# Side-chain changes in a minibinder against an HTH gntR-type domain-containing protein

The target was an HTH gntR-type domain-containing protein from Magnetospirillum.

Target sequence: MPSNPSAVGCAKVTMAERVWQQLAVEIVSGNVAGGRRLDEVEQAQRLGVSRTPLRESLRQLAALGLVENRPHRGVVVADGVGAGLFEVLAELEAACARSAAEKLAPDQAEVLRRLPADAMTILPWLREASGNAVLRGLLNTLWYPLVKDCQAQTAECQALIQSLRDSVAAGDANKAADAALAYVRRCRQLFLG

Starting binder sequence: SAGGMSKEELIAETIALIIRLIRLQREIDNDDGDESEEEKERRKRIVKRVIAQAISILFQLLQ

The two are predicted to dock like this:
Amino acid sequence: MPSNPSAVGCAKVTMAERVWQQLAVEIVSGNVAGGRRLDEVEQAQRLGVSRTPLRESLRQLAALGLVENRPHRGVVVADGVGAGLFEVLAELEAACARSAAEKLAPDQAEVLRRLPADAMTILPWLREASGNAVLRGLLNTLWYPLVKDCQAQTAECQALIQSLRDSVAAGDANKAADAALAYVRRCRQLFLG
Amino acid sequence: SAGGMSKEELIAETIALIIRLIRLQREIDNDDGDESEEEKERRKRIVKRVIAQAISILFQLLQ
Repeated sequence: MPSNPSAVGCAKVTMAERVWQQLAVEIVSGNVAGGRRLDEVEQAQRLGVSRTPLRESLRQLAALGLVENRPHRGVVVADGVGAGLFEVLAELEAACARSAAEKLAPDQAEVLRRLPADAMTILPWLREASGNAVLRGLLNTLWYPLVKDCQAQTAECQALIQSLRDSVAAGDANKAADAALAYVRRCRQLFLG
Repeated sequence: SAGGMSKEELIAETIALIIRLIRLQREIDNDDGDESEEEKERRKRIVKRVIAQAISILFQLLQ
């Protein structure tokens, strides 16, 4: 009997990581407007944390380009970042899907056909199966702040993931890439409006 | 039984990815929408960071 609690992966999440994930989602979704100054005291109070994990989170957000350190204004939310993030993710997922469709062994294709057509199952599986550590690392990093909010369960999203799974299993690289692009573009629409 | 990509294949795929991301930058630049040049630069900010990361990985692979 497997006893693997699904809530605990192999990764530990620090307070700073939880904070920057939450801020990253708010910034990318547009819930915190671009150009807005982020006050450290205000944000620490709102998020229920001390200033130390908040400052570390802001440093990480700046490294990703989600905020900017501006002279005389402090930390300012970058504008238009959500669109850029989803554009990169679309290209990377399409490349991953194409590579997987071109290179998937028959036994892997059989495994893939049996997986549920769920984005949180299919997309990580394709990253591992592609054998491309660069794509896997980039995708894991860039999706990380969105992972808990990218559970689009619309009929359209389900159909796109099903098309992606089936296209990869059939070795149809162009159709797989198109399905991946369409899925990420749909996520962008749902997440950003 | 996926087996990893060979080092040579991974180098080639990383170069192709960098080229595709550079093309994405051009597509953003050529977008005829209502965006100002400043707004386009903001959209490209993450693209530039990912390109830099991919180039860094490429140099590690060529070592």

All structures and binding effects described here were model predictions, and experiments might show something different.

1. The first trial, Glu13Ala, gave a poorer predicted binder than the starting design, which was retained. Glu13, in the binder's first helix, had formed a salt bridge with target Lys103, and the alanine variant could not be placed reliably on the target. Loss of the charge pair may have contributed.

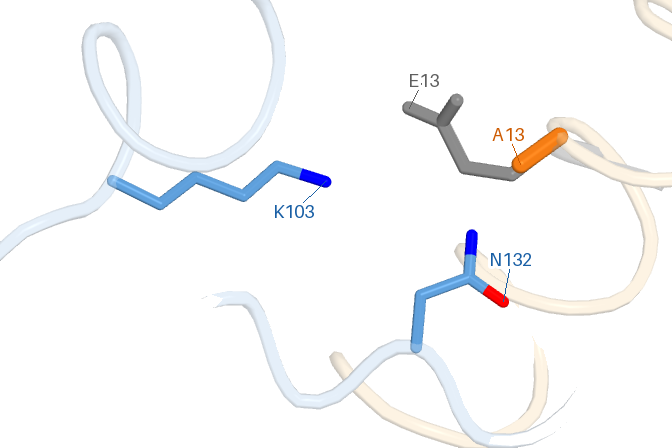
Glu13Ala is overlaid on the earlier pose, with the old side chain in gray, the new one in orange and target Lys103 and Asn132 in blue. Here and below, any dashes link polar atoms that lie close in one sampled model; the discussion ignores those that don't recur across predictions.

2. Arg42Ala, in the second helix, was predicted to strengthen binding and gave the best design so far. Alanine kept the arginine's contact with target Asp79 but gave up its salt bridge. Nearby, binder Ile46 gained target Gly84, and binder Arg49 replaced Arg45 against target Gly65 while losing a hydrogen bond to the backbone of target Ala63. Binder Val50 lost target Leu138. The salt bridge appeared dispensable, although these mixed shifts did not clearly explain the gain.

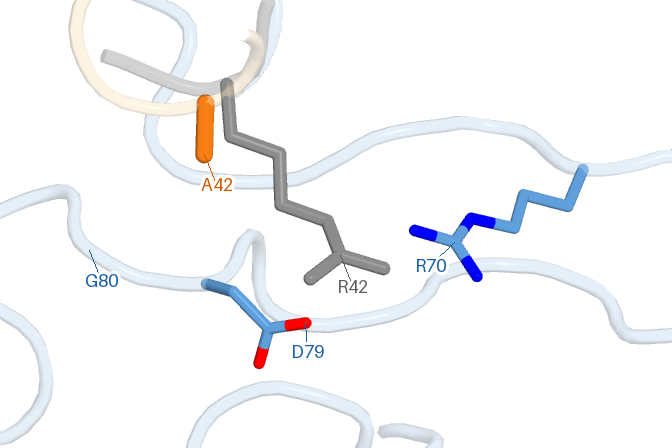
Arg42Ala is shown with target Arg70, Asp79 and Gly80.

3. The predicted effect of Leu24Ile was strongly negative, and leucine was kept. Leu24, in the first helix, had rested against target Glu87 and Val88, whereas the variant had no dependable binding arrangement. Isoleucine is the same size but branches nearer the backbone, so the site probably depended on shape as well as hydrophobicity.

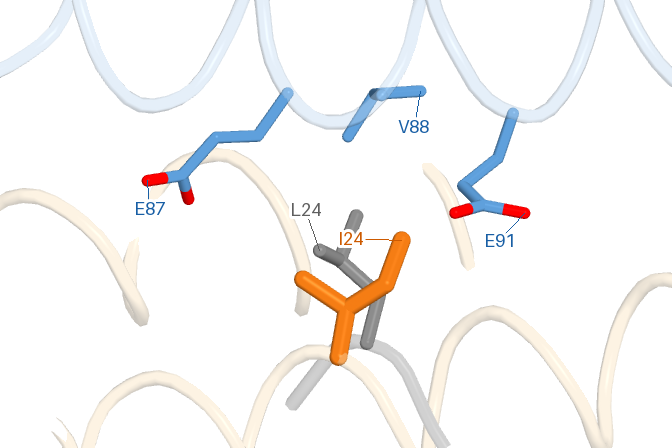
Leu24Ile is shown beside target Glu87, Val88 and Glu91.

4. Leu17Arg produced a far poorer predicted binder and was discarded. From the first helix, Leu17 had met target Leu92 and Leu135; with arginine, the binder's placement became uncertain. A long, charged side chain was probably ill suited to a nonpolar patch that leucine had fitted.

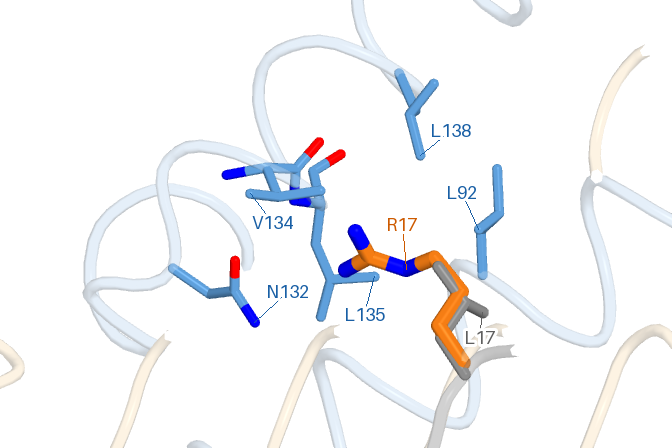
Leu17Arg is overlaid on the earlier pose among target Leu92, Asn132, Val134, Leu135 and Leu138.

5. Arg43Thr was predicted to weaken binding greatly and was not adopted. Arg43, in the second helix, had contacted target Ala83 and formed a salt bridge with target Glu87, despite the nearby positive charge of target Arg188. No reliable complex emerged with threonine, which presumably lacked the reach and charge to engage Glu87.

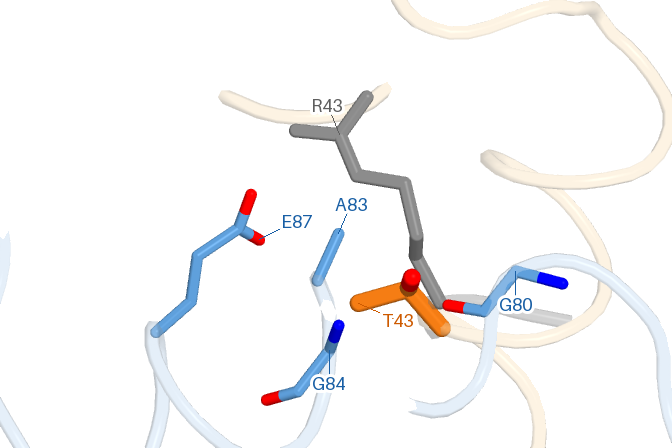
Arg43Thr is superimposed on the earlier pose with target Gly80, Ala83, Gly84 and Glu87.

6. The predicted effect of Gln53Asn was roughly neutral, and the best design so far kept glutamine. Gln53, in the second helix, had lain against target Leu138, while asparagine, one methylene shorter, made no lasting target contact. That interaction therefore seemed to contribute little.

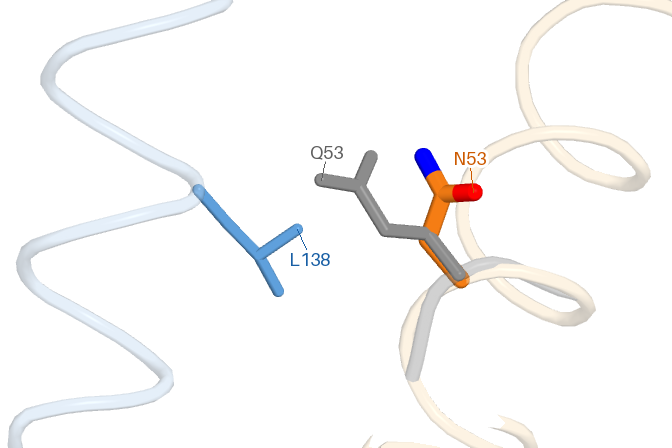
Gln53Asn is shown with target Leu138.

7. With Ile46Gln, the design became a much poorer predicted binder, so isoleucine stayed. This second-helix residue had nestled among target Gly65, Val81, Gly84 and Leu85, and the variant could not be positioned with confidence. Burying an amide on this largely nonpolar surface would probably have cost hydrogen bonds to water without replacing them.

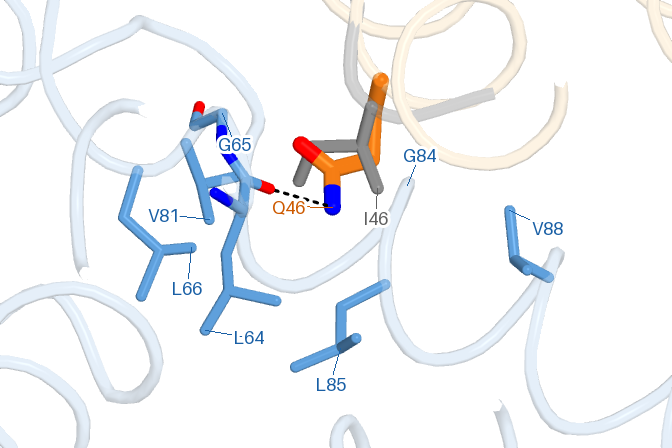
Ile46Gln is shown amid target residues including Gly65, Val81, Gly84 and Leu85.

8. Ala2Phe gave a better predicted binder and was carried forward alongside Arg42Ala. Ala2, in the binder's N-terminal loop, had made no persistent contact, whereas phenylalanine lay against target Gln108, Trp125, Glu128 and Ala129. Its large, nonpolar ring apparently gave the loop an anchor on a surface beyond alanine's reach.

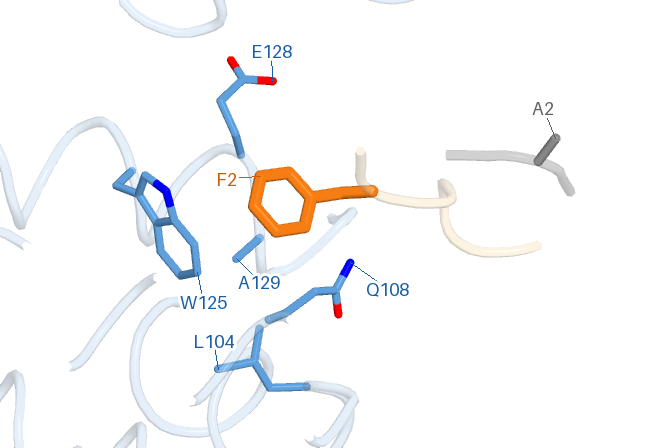
Ala2Phe is shown with target Leu104, Gln108, Trp125, Glu128 and Ala129, with the old binder overlaid on the new pose.

9. Arg20Val had a strongly negative predicted effect and was dropped. In the first helix, Arg20 had formed a salt bridge with target Glu91, which valine touched but could not pair with electrostatically. Binder Leu17 also lost target Leu92. A salt bridge from binder Glu13 to target Lys103 and a contact from binder Val50 to target Leu142 did not compensate, suggesting that positive charge opposite Glu91 mattered.

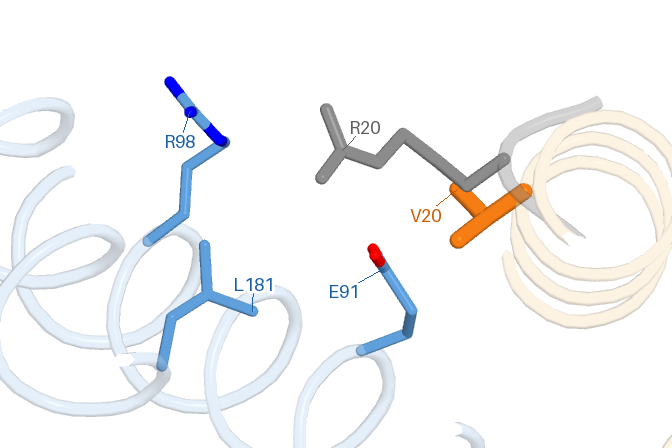
Arg20Val is shown with target Glu91, Arg98 and Leu181.

10. Phe2Arg was predicted to weaken binding, and phenylalanine remained. Arginine only grazed target Ala105 and Gln108, leaving the ring's former partners Trp125, Glu128 and Ala129. Binder Glu13 gained a hydrogen bond to target Asn132 and binder Ala42 reached target Gly80, but losing the loop's anchor seemed to outweigh both.

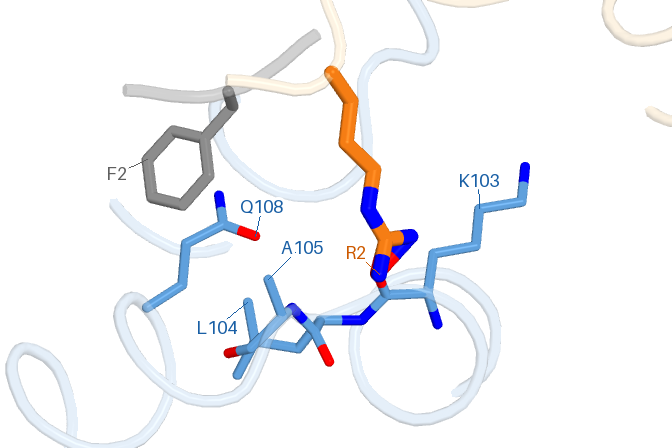
Phe2Arg is shown near target Lys103, Leu104, Ala105 and Gln108, with the old binder superimposed on the new pose.

11. Phe2His also made a poorer predicted binder and was set aside. Histidine held no stable contact with the patch around target Trp125 or any other. Binder Met5 no longer rested on target Gly131, although binder Ala42 and Val50 gained target Gly80 and Leu138, respectively. The comparison with this smaller, more polar ring suggested that phenylalanine's hydrophobic bulk counted for more than aromaticity alone.

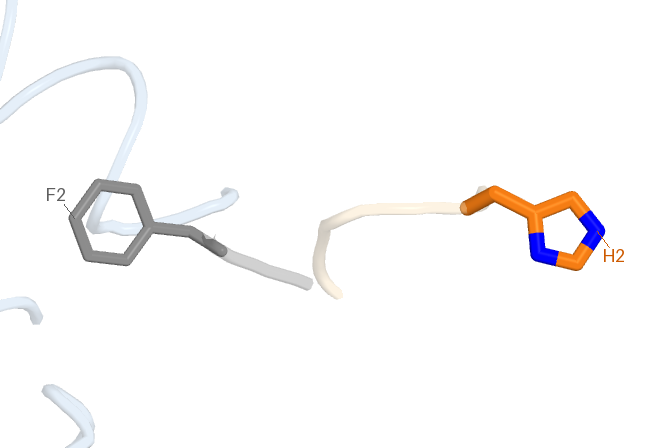
Phe2His is shown with the old binder overlaid on the new pose and no target residue near enough to draw.

12. Arg43Met was predicted to weaken binding sharply, and arginine was retained. Methionine lay against target Ala83 and Gly84 and removed the like-charge encounter with target Arg188, but the salt bridge to target Glu87 disappeared. Binder Ile46 lost target Leu85, while binder Glu13, Thr14 and Ala42 gained target Lys103, Val134 and Gly80, respectively. Since neither threonine nor the longer methionine could replace arginine, its charge was the likely requirement.

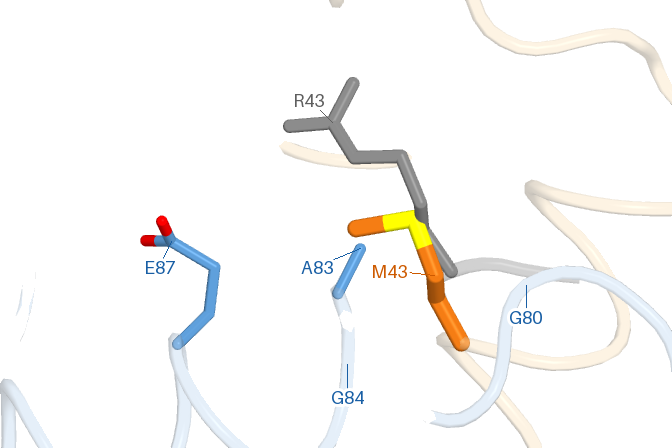
Arg43Met is shown beside target Gly80, Ala83, Gly84 and Glu87.

13. For Leu10Gln, the predicted effect was large and negative, leaving the best design so far unchanged. Leu10, in the first helix, had leaned on target Asn132, whereas glutamine merely brushed target Ala133. New hydrogen bonds from binder Glu13 to target Ser99 and Asn132 did not offset the change. Leucine's nonpolar bulk probably helped seat this end of the helix.

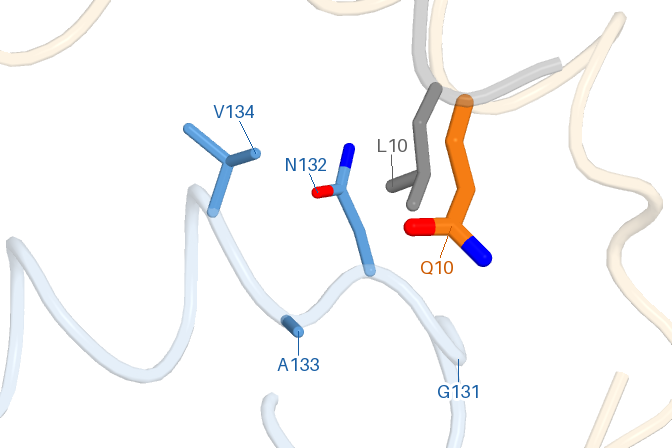
Leu10Gln is shown with target Gly131, Asn132, Ala133 and Val134.

14. Leu17Phe yielded a far poorer predicted binder and was not kept. Leucine had fitted against target Leu92 and Leu135, but no trustworthy placement was found with phenylalanine. Together with the arginine result, this suggested that the site was restricted in size and shape, and that hydrophobicity was not sufficient.

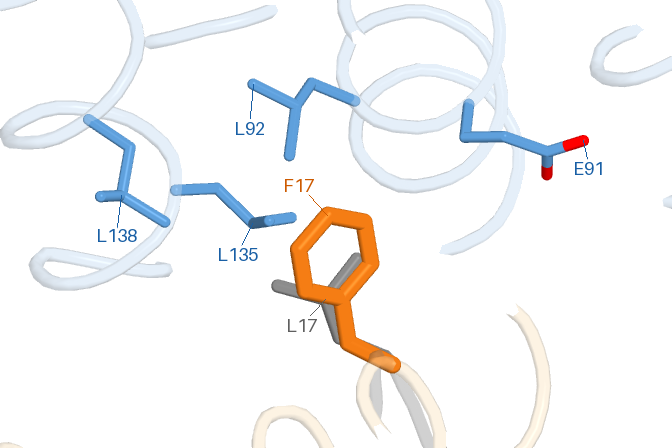
Leu17Phe is overlaid on the earlier pose with target Glu91, Leu92, Leu135 and Leu138.

15. Ala54Leu was predicted to strengthen binding and was adopted. Ala54, in the second helix, had lacked any consistent target contact, while leucine reached target Leu138. Binder Val50 also gained target Leu142. The larger side chain probably filled spare room and extended the hydrophobic interface.

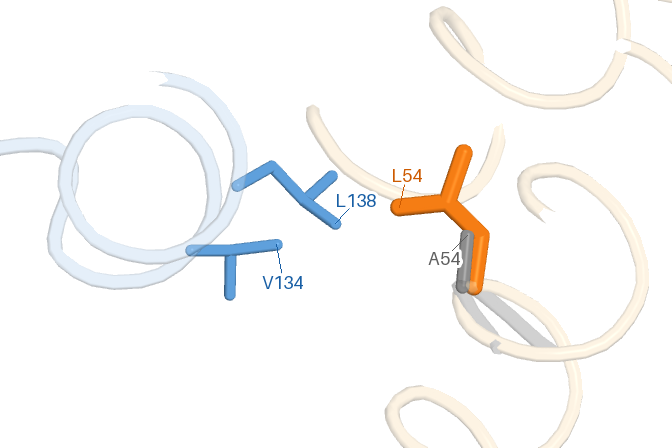
Ala54Leu is shown with target Val134 and Leu138.

The best design overall combined Ala2Phe, Arg42Ala and Ala54Leu. It was a far better predicted binder than the starting design, and its interface was modelled with confidence.

Final binder sequence: SFGGMSKEELIAETIALIIRLIRLQREIDNDDGDESEEEKEARKRIVKRVIAQLISILFQLLQ

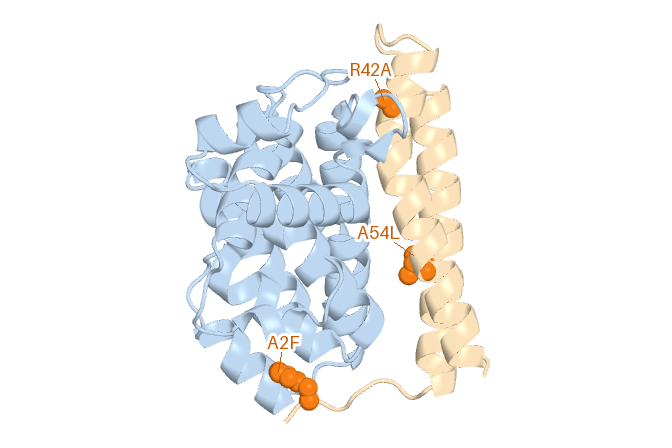
The final complex is shown with the target in pale blue, the binder in pale orange and the side chains that differ from the start as orange spheres.

Taken together, the predictions favored a binder with closely fitting aliphatic side chains on both helices: Leu17 against target Leu135, Leu24 against target Glu87 and Val88, Ile46 against target Val81 and Leu85, Leu54 against target Leu138, and Leu10 beside target Asn132. They also favored positive charge at binder positions 20 and 43, opposite target Glu91 and Glu87, and a hydrophobic ring at position 2 beside target Trp125. Both gains from added bulk came where an alanine had made no lasting contact.

Other polar contacts mattered less consistently. Alanine was preferred to arginine at binder position 42, and position 53 tolerated a shorter amide. Binder Glu13 was preferred to alanine, although its salt bridge was absent from the final complex. The changes to avoid in the binder, according to the predictions, were polar or charged side chains at positions 2, 10, 17 and 46, neutral replacements for Arg20 or Arg43, and hydrophobic substitutes of a different shape, such as phenylalanine at position 17 or isoleucine at position 24.